# Mutating a nanobody against ribonuclease P protein

The target is the ribonuclease P protein component from the PVC group of bacteria.

Target sequence: MSTRLPGAKYRSVFDSGRVLKGRLMSAWVVRKPDAGRQAGVVVSKKSFHDAVDRNRAKRIMREAFRLSVDQVPGDSDWVLVGRSSLRGKKVADVAAELRWMCGRC

Starting nanobody, numbered sequentially along the chain: QVQLVETGGGLVQPGGSLKLSCAASGSTSGIYEMGWYRQAPGKQRELVATMTYTGLTDSEDSVKGRFTISRDNAKNTVYLQMNSLKPEDTAVYYCNAESVDEGDDDYWGQGTQVTVSS

A model of the two together, with the target as the first chain:
Amino acid sequence: MSTRLPGAKYRSVFDSGRVLKGRLMSAWVVRKPDAGRQAGVVVSKKSFHDAVDRNRAKRIMREAFRLSVDQVPGDSDWVLVGRSSLRGKKVADVAAELRWMCGRC
Amino acid sequence: QVQLVETGGGLVQPGGSLKLSCAASGSTSGIYEMGWYRQAPGKQRELVATMTYTGLTDSEDSVKGRFTISRDNAKNTVYLQMNSLKPEDTAVYYCNAESVDEGDDDYWGQGTQVTVSS
Repeated sequence: MSTRLPGAKYRSVFDSGRVLKGRLMSAWVVRKPDAGRQAGVVVSKKSFHDAVDRNRAKRIMREAFRLSVDQVPGDSDWVLVGRSSLRGKKVADVAAELRWMCGRC
Repeated sequence: QVQLVETGGGLVQPGGSLKLSCAASGSTSGIYEMGWYRQAPGKQRELVATMTYTGLTDSEDSVKGRFTISRDNAKNTVYLQMNSLKPEDTAVYYCNAESVDEGDDDYWGQGTQVTVSS
């Protein structure tokens, strides 16, 4: 039901996931039977120095994932890493890139 | 619920070296980025070096080439190797961790004093 990846699963997605590189974010994606349309979102302090900017970037990525869930494979878990180019972008921009990514996983 | 414990601070002569350690415990599997900040008396806390789980690092220009951040994922520990220490490196050094868990808050250690003096 929840689209939010539990913290306990982040490392396995990073360690074994296929990497998809976009302009606004990079994604790690695993496909496995016990995965289920969940995403974690992170940003680095190198890319987003200010905490307010980091929190906004995370919210935008989470909402974009929720809006794109119909395109997400049912057996997939994701971690989305925001790039600095995400600054100033809107949910619709991120959702478009995410739909592009979903077509390639 | 992440707890951070710093060790390795102390008094050292100019040109000396110290290695700081920060061990994380608790709900550590959600930690994406760990690093070090420092605060000298009368100054604001400033970034020294950080490292993401994927190995991406950043550091303050004044410490590049002298300080090296590293991590041991199995121990949930980050290290700061500080070489060629100068008196201006004197500060309290704080470990920081950012978790993907609810709340979006950073976790901070209590700090360890580094003093560079003759």

Every structure and binding outcome here is a computed prediction, not a measurement.

## CDR3 and the neighboring loops

Design 1 puts E102G into CDR3 of the starting nanobody, which has no reliable pose to show what E102 touches. What happens to binding?

Result: Binding probably improves, and this becomes the parent sequence. G102 only grazes target R4, so contacts explain little. Glycine may let the loop bend into a better shape.

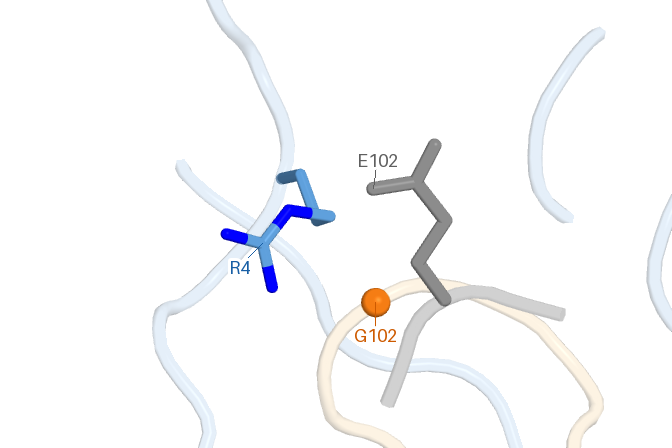
E102G near target R4, with the old side chain gray, the new one orange and target residues blue. In every panel, a dashed line is a polar contact in that particular model; the text follows the consensus of the predictions, so the two can differ.

Design 2 combines E33K, L56R and D58L. Binder E33 rests on target S44 and K45 and hydrogen-bonds to the K45 backbone, while L56 and D58 lie against target K46. True or false: these mutations cost binding.

Result: True, a large loss is predicted, with no dependable pose. Swapping acids out and bases in beside two lysines plausibly causes repulsion, though no one mutation can be blamed.

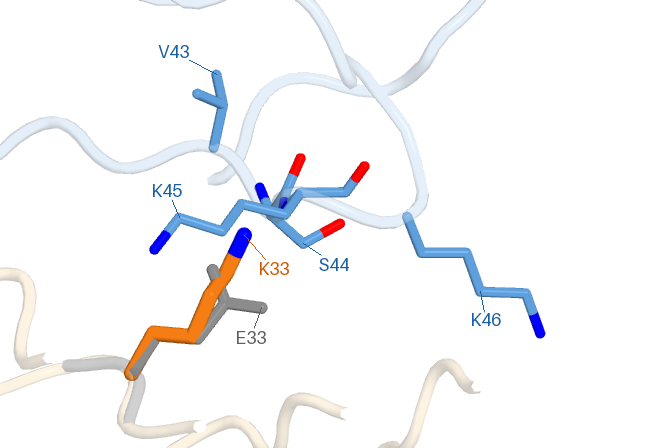
E33K, overlaid on the parent pose, beside target V43 through K46.

Design 3 makes T54A in CDR2, where the threonine sits against target F14. Is this positive, negative or null for affinity?

Result: Strongly negative, most likely. The model no longer places the binder reliably. Alanine may be too small to cover the aromatic ring.

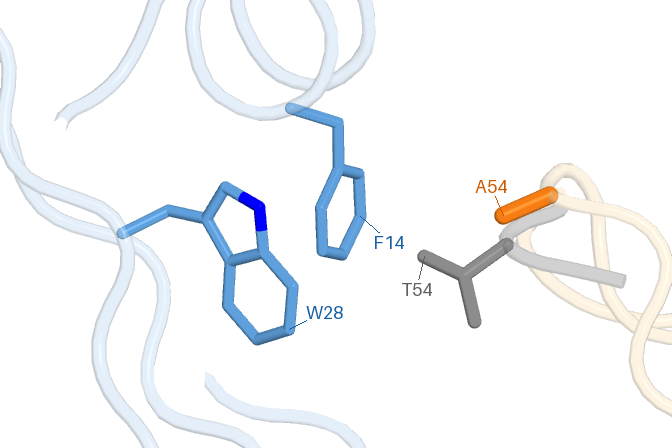
T54A, overlaid on the parent pose, near target F14 and W28.

Design 4 carries D101E. Binder D101 hydrogen-bonds to the backbone of target G7, in the N-terminal helix. How does binding respond?

Result: It probably deteriorates sharply, and the pose becomes uncertain. The charge is unchanged, which suggests that aspartate's shorter reach matters here.

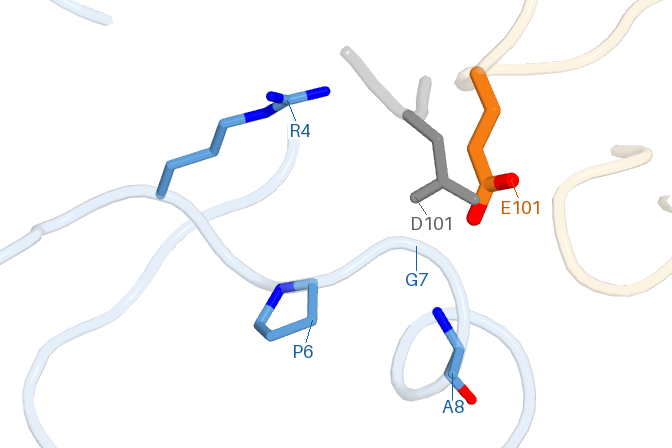
D101E beside target R4, P6, G7 and A8.

## The surface around target F14 and V42

Design 5 brings together Y32L, Y53I and D101P. Binder Y32 covers target F14 and V42, Y53 lies on target R11 and F14 and hydrogen-bonds to D15, and D101 bonds to the target G7 backbone. True or false: the trio weakens binding.

Result: True, predicted binding falls steeply and no clear pose remains. The replacements offer neither aromatic rings nor side-chain hydrogen bonds, and any of them could be responsible.

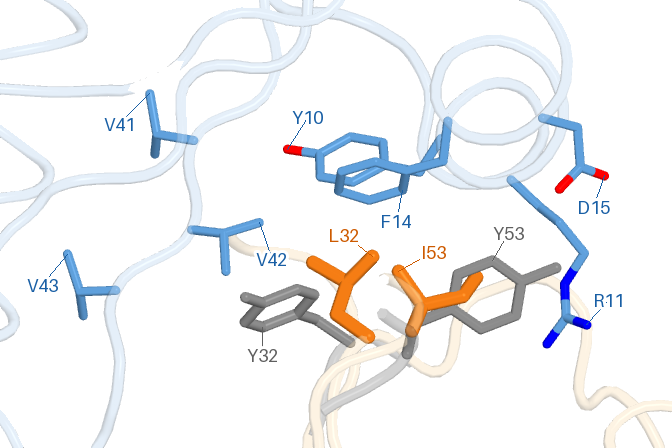
Y32L and Y53I among target Y10, R11, F14, D15 and V42.

Design 6 pairs Y32D with G102K. Binder Y32 contacts target F14 and V42, and G102 brushes target R4. How does the pair rate for affinity?

Result: Negative, most likely, with an unresolved pose. An acid on a greasy patch and a lysine near an arginine are both plausible causes.

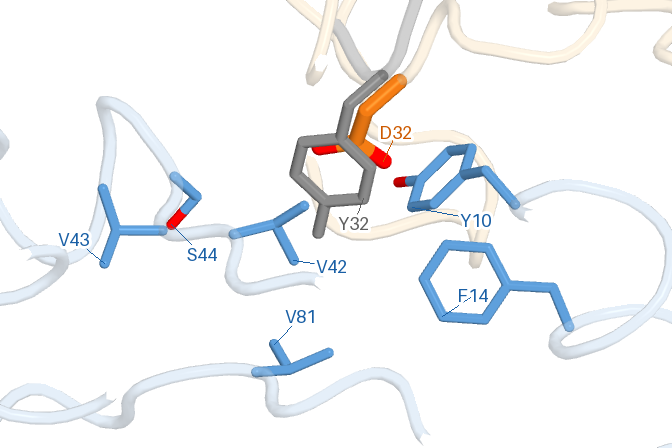
Y32D near target Y10, F14, V42 and V81.

Design 7 has D58I, E98Y and V100I. Binder D58 meets target K46, E98 forms salt bridges with target K45 and R54, and V100 nestles against target Y10 and V42. What becomes of binding?

Result: It probably deteriorates badly, and the binder has no settled position. Losing acids that face basic residues may hurt, as may the extra bulk at binder position 100.

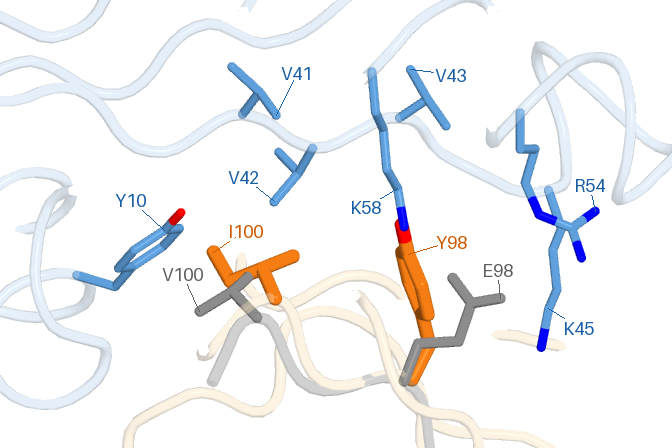
E98Y and V100I, overlaid on the parent pose, near target Y10, V42, K45 and R54.

Design 8 tests Y53M alone. The tyrosine rests on target R11 and F14 and hydrogen-bonds to D15. True or false: methionine costs binding.

Result: True, the predicted loss is large, and no trustworthy pose emerges. Methionine is hydrophobic but lacks the flat ring and hydroxyl that seem to suit this mixed aromatic and charged surface.

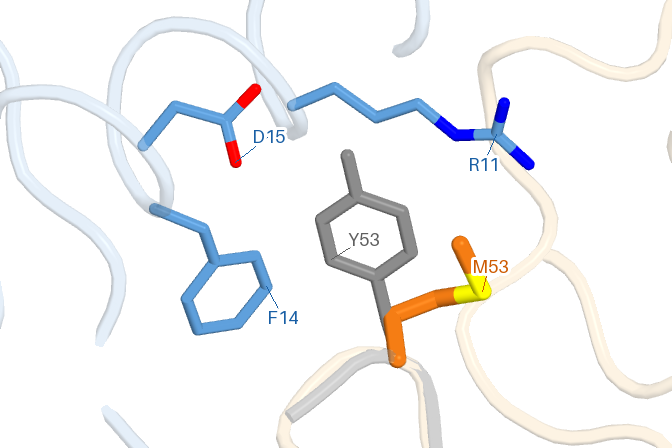
Y53M, overlaid on the parent pose, by target R11, F14 and D15.

## CDR1 and CDR3 along the target's helices

Design 9 introduces T28V, G30S and G103D. Binder T28 hydrogen-bonds through its backbone to target R11, G30 skims target G7, and G103 has no consistent partner. Positive, negative or null for affinity?

Result: Positive, most likely, and all three join the parent sequence. V28 keeps the backbone bond, S30 sits more fully on target G7, and D103 just reaches target R62, although binder Y37 stops packing on target K45. Closer fit and complementary charge may both help, but their shares are unknown.

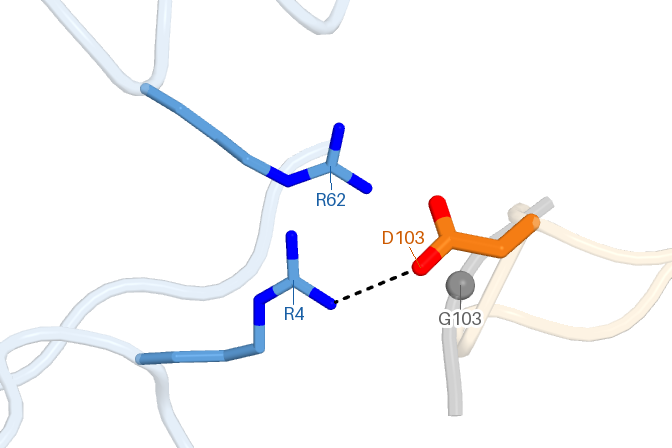
G103D with target R4 and R62.

Design 10 makes Y32Q, D101Q and D103E. Binder Y32 lies on target F14 and V42, D101 now lightly touches target R4 and G7, and D103 grazes target R62. What happens to binding?

Result: It probably deteriorates. Q32 merely brushes target Y10, Q101 brushes G7, and E103 has no steady partner. Binder I31 gains a backbone bond to target R11, but other binder-to-target contacts vanish: T54 with W28, E98 with R54, and V100 with V42. Together, the mutations seem to loosen the interface widely.

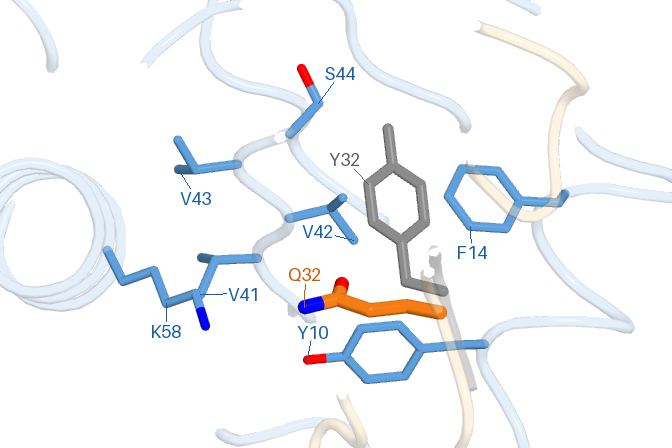
Y32Q near target Y10, F14, V42 and S44.

## CDR1, CDR2 and the target's lysine loop

Design 11 places L56H in CDR2, where leucine leans on target K46. True or false: binding suffers.

Result: True, and heavily so in the prediction. H56 makes no lasting target contact, although binder D101 regains its bond to the target G7 backbone. A rigid ring may fit poorly beside the lysine.

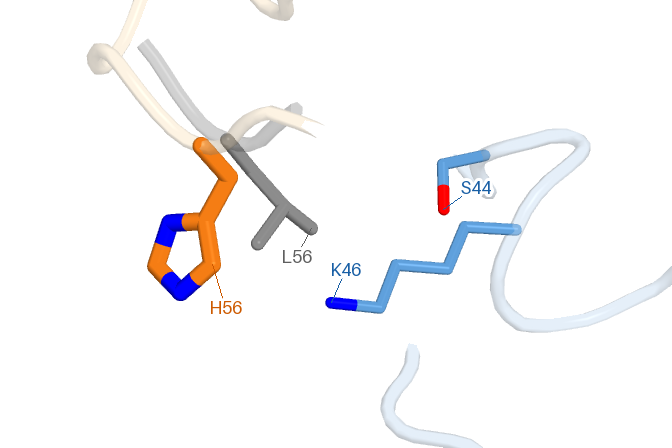
L56H beside target S44 and K46.

Design 12 combines Y32P, Y53S and D58F. Binder Y32 covers target F14 and V42, Y53 spans target R11, F14 and D15, and D58 touches target K46. How would you rate the effect on affinity?

Result: Very negative, most likely, with no credible pose. Removing both tyrosines probably leaves target F14 poorly covered, though D58F may contribute too.

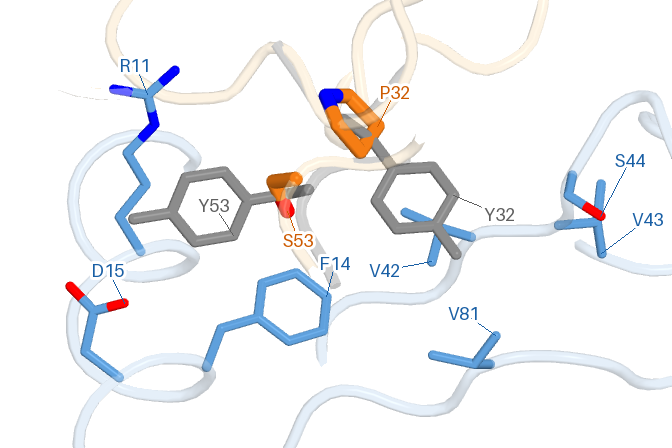
Y32P and Y53S, overlaid on the parent pose, near target R11, F14, D15 and V42.

Design 13 makes only D58Q, replacing the aspartate that lies against target K46. Where does binding go?

Result: It probably deteriorates. Q58 still contacts K46 and even adds a hydrogen bond to the target K45 backbone. Negative charge seems to be worth more here, consistent with the losses in the designs carrying D58L, D58I and D58F.

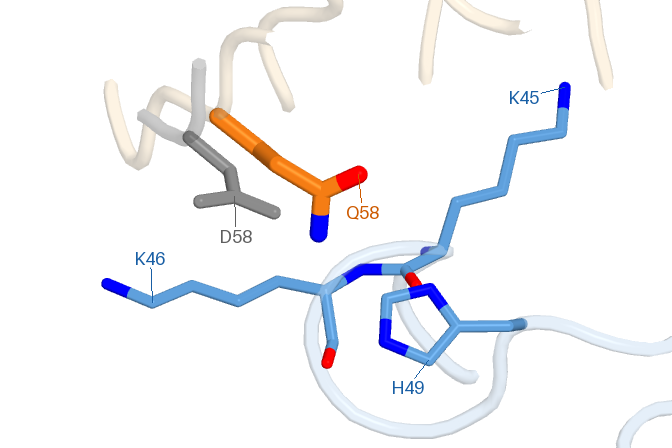
D58Q near target K45, K46 and H49.

Design 14 pairs V28L with E33L. The backbone of binder V28 bonds to target R11, while E33 rests on target S44 and K45 and bonds to the K45 backbone. True or false: the leucines cost binding.

Result: True, a large drop is expected, and the pose is no longer well defined. Leucine cannot reproduce the charge or side-chain hydrogen bonding of E33, a plausible cause, but V28L cannot be ruled out.

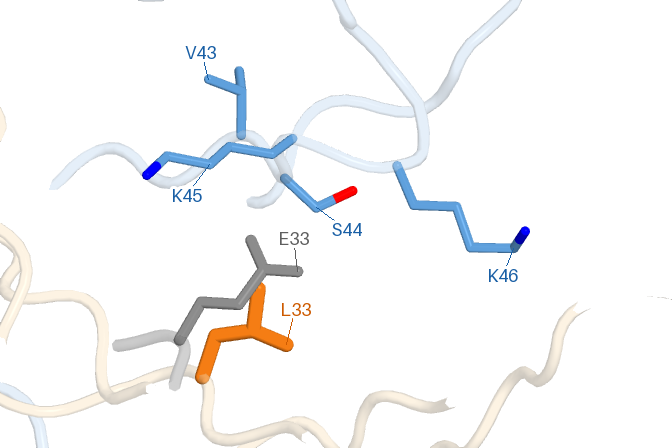
E33L beside target V43 through K46.

Design 15 carries S30D in CDR1, where serine sits on target G7. Is it positive, negative or null for affinity?

Result: Null, most likely, so the parent keeps serine. D30 stays on G7, suggesting that either small polar residue fits. Binder D101 gains hydrogen bonds to target Y10 and R62 and a salt bridge with R62, yet these bring no clear predicted benefit.

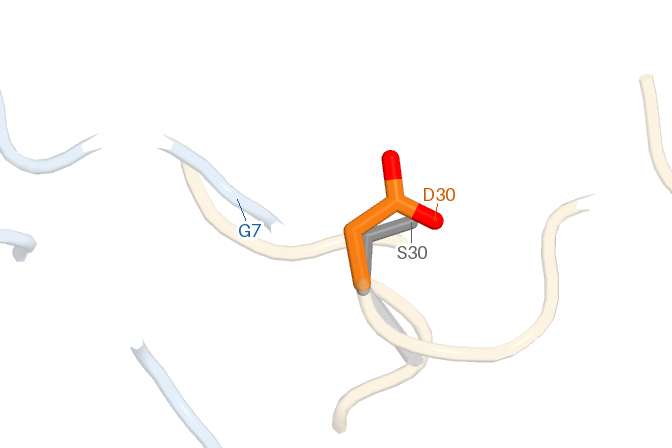
S30D next to target G7.

Design 16 makes L56Q, again replacing the leucine against target K46. What does binding do?

Result: It probably stays level, and leucine is retained. Q56 preserves the K46 contact and hydrogen-bonds to target S44. Flexible glutamine may follow the lysine where histidine cannot. Flexibility may not suffice, since arginine, which adds positive charge, was part of a much weaker prediction.

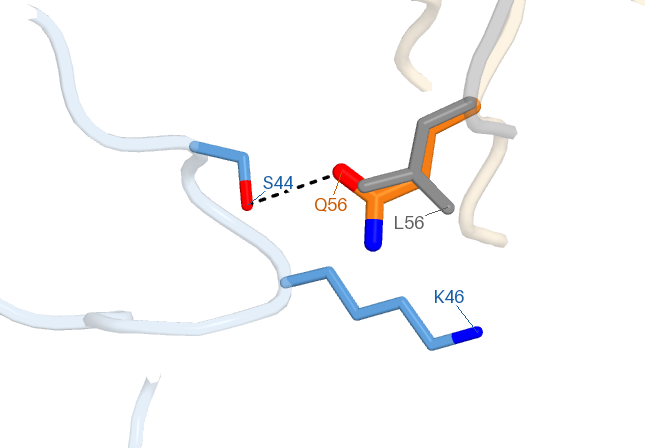
L56Q with target S44 and K46.

## CDR3 near target Y10 and K58

Design 17 introduces V100G, removing a side chain that contacts target Y10 and V42. True or false: this costs binding.

Result: False, a gain is predicted, and G100 enters the parent sequence. Its backbone hydrogen-bonds to target Y10. Binder S29 now touches target A8 and makes a backbone-to-backbone bond with R11, while binder Y32 reaches target V43. Less bulk may let the loops settle closer, which would also fit the loss in the design containing V100I.

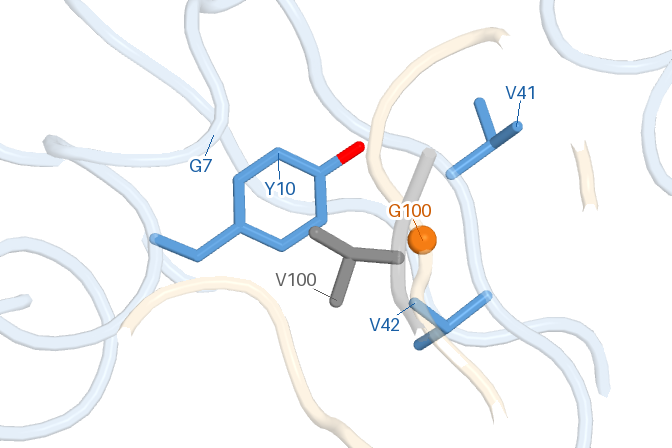
V100G near target G7, Y10, V41 and V42.

Design 18 combines S99D and D106E. Binder S99 only grazes target K58, and D106 has no regular partner. How does this pair rate for affinity?

Result: Positive, most likely, and both mutations are kept. The D99 backbone bonds to target K58, and E106 forms a salt bridge with target K45. Binder D101 gains a salt bridge with target R4 and contact with Y10, and the binder G102 backbone also bonds to K58. Added negative charge and longer reach plausibly suit this basic surface, though neither mutation is tested alone.

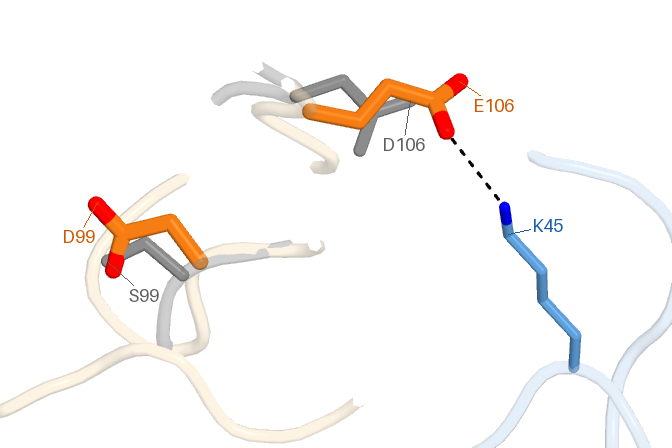
D106E and S99D, with target K45.

## What the target asks of a binder

The best design is design 18, which carries T28V, G30S, S99D, V100G, E102G, G103D and D106E. It has a confidently modelled interface and far better predicted binding than the start.

Final sequence: QVQLVETGGGLVQPGGSLKLSCAASGSVSSIYEMGWYRQAPGKQRELVATMTYTGLTDSEDSVKGRFTISRDNAKNTVYLQMNSLKPEDTAVYYCNAEDGDGDDDEYWGQGTQVTVSS

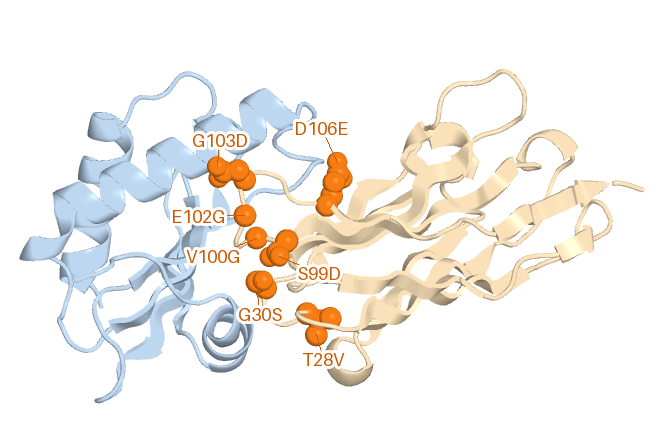
The final complex, with the target pale blue, the binder pale orange and side chains that differ from the start as orange spheres.

The predictions favor covering target F14 with binder Y32, Y53 and T54. Y53 and T54 have direct support from single mutations. Y32, which also covers target V42 through S44, changes only alongside other residues, but every such design is predicted to be weaker.

Around that patch, the models favor acids facing the target's bases: binder E33 and E106 at K45, D58 at K46, E98 at R54, D101 at R4 and D103 at R62. Length counts as well as charge, with aspartate preferred over glutamate at binder position 101.

Glycine is favored at binder positions 100 and 102, where the backbone bonds to target Y10 and K58. Binder position 30 accepts serine or aspartate, and position 56 leucine or glutamine.

The predictions argue against replacing the two tyrosines, shrinking T54, putting histidine at 56, neutralizing the interface acids or adding positive charge beside the target's lysines. An extra hydrogen bond alone does not guarantee better predicted binding.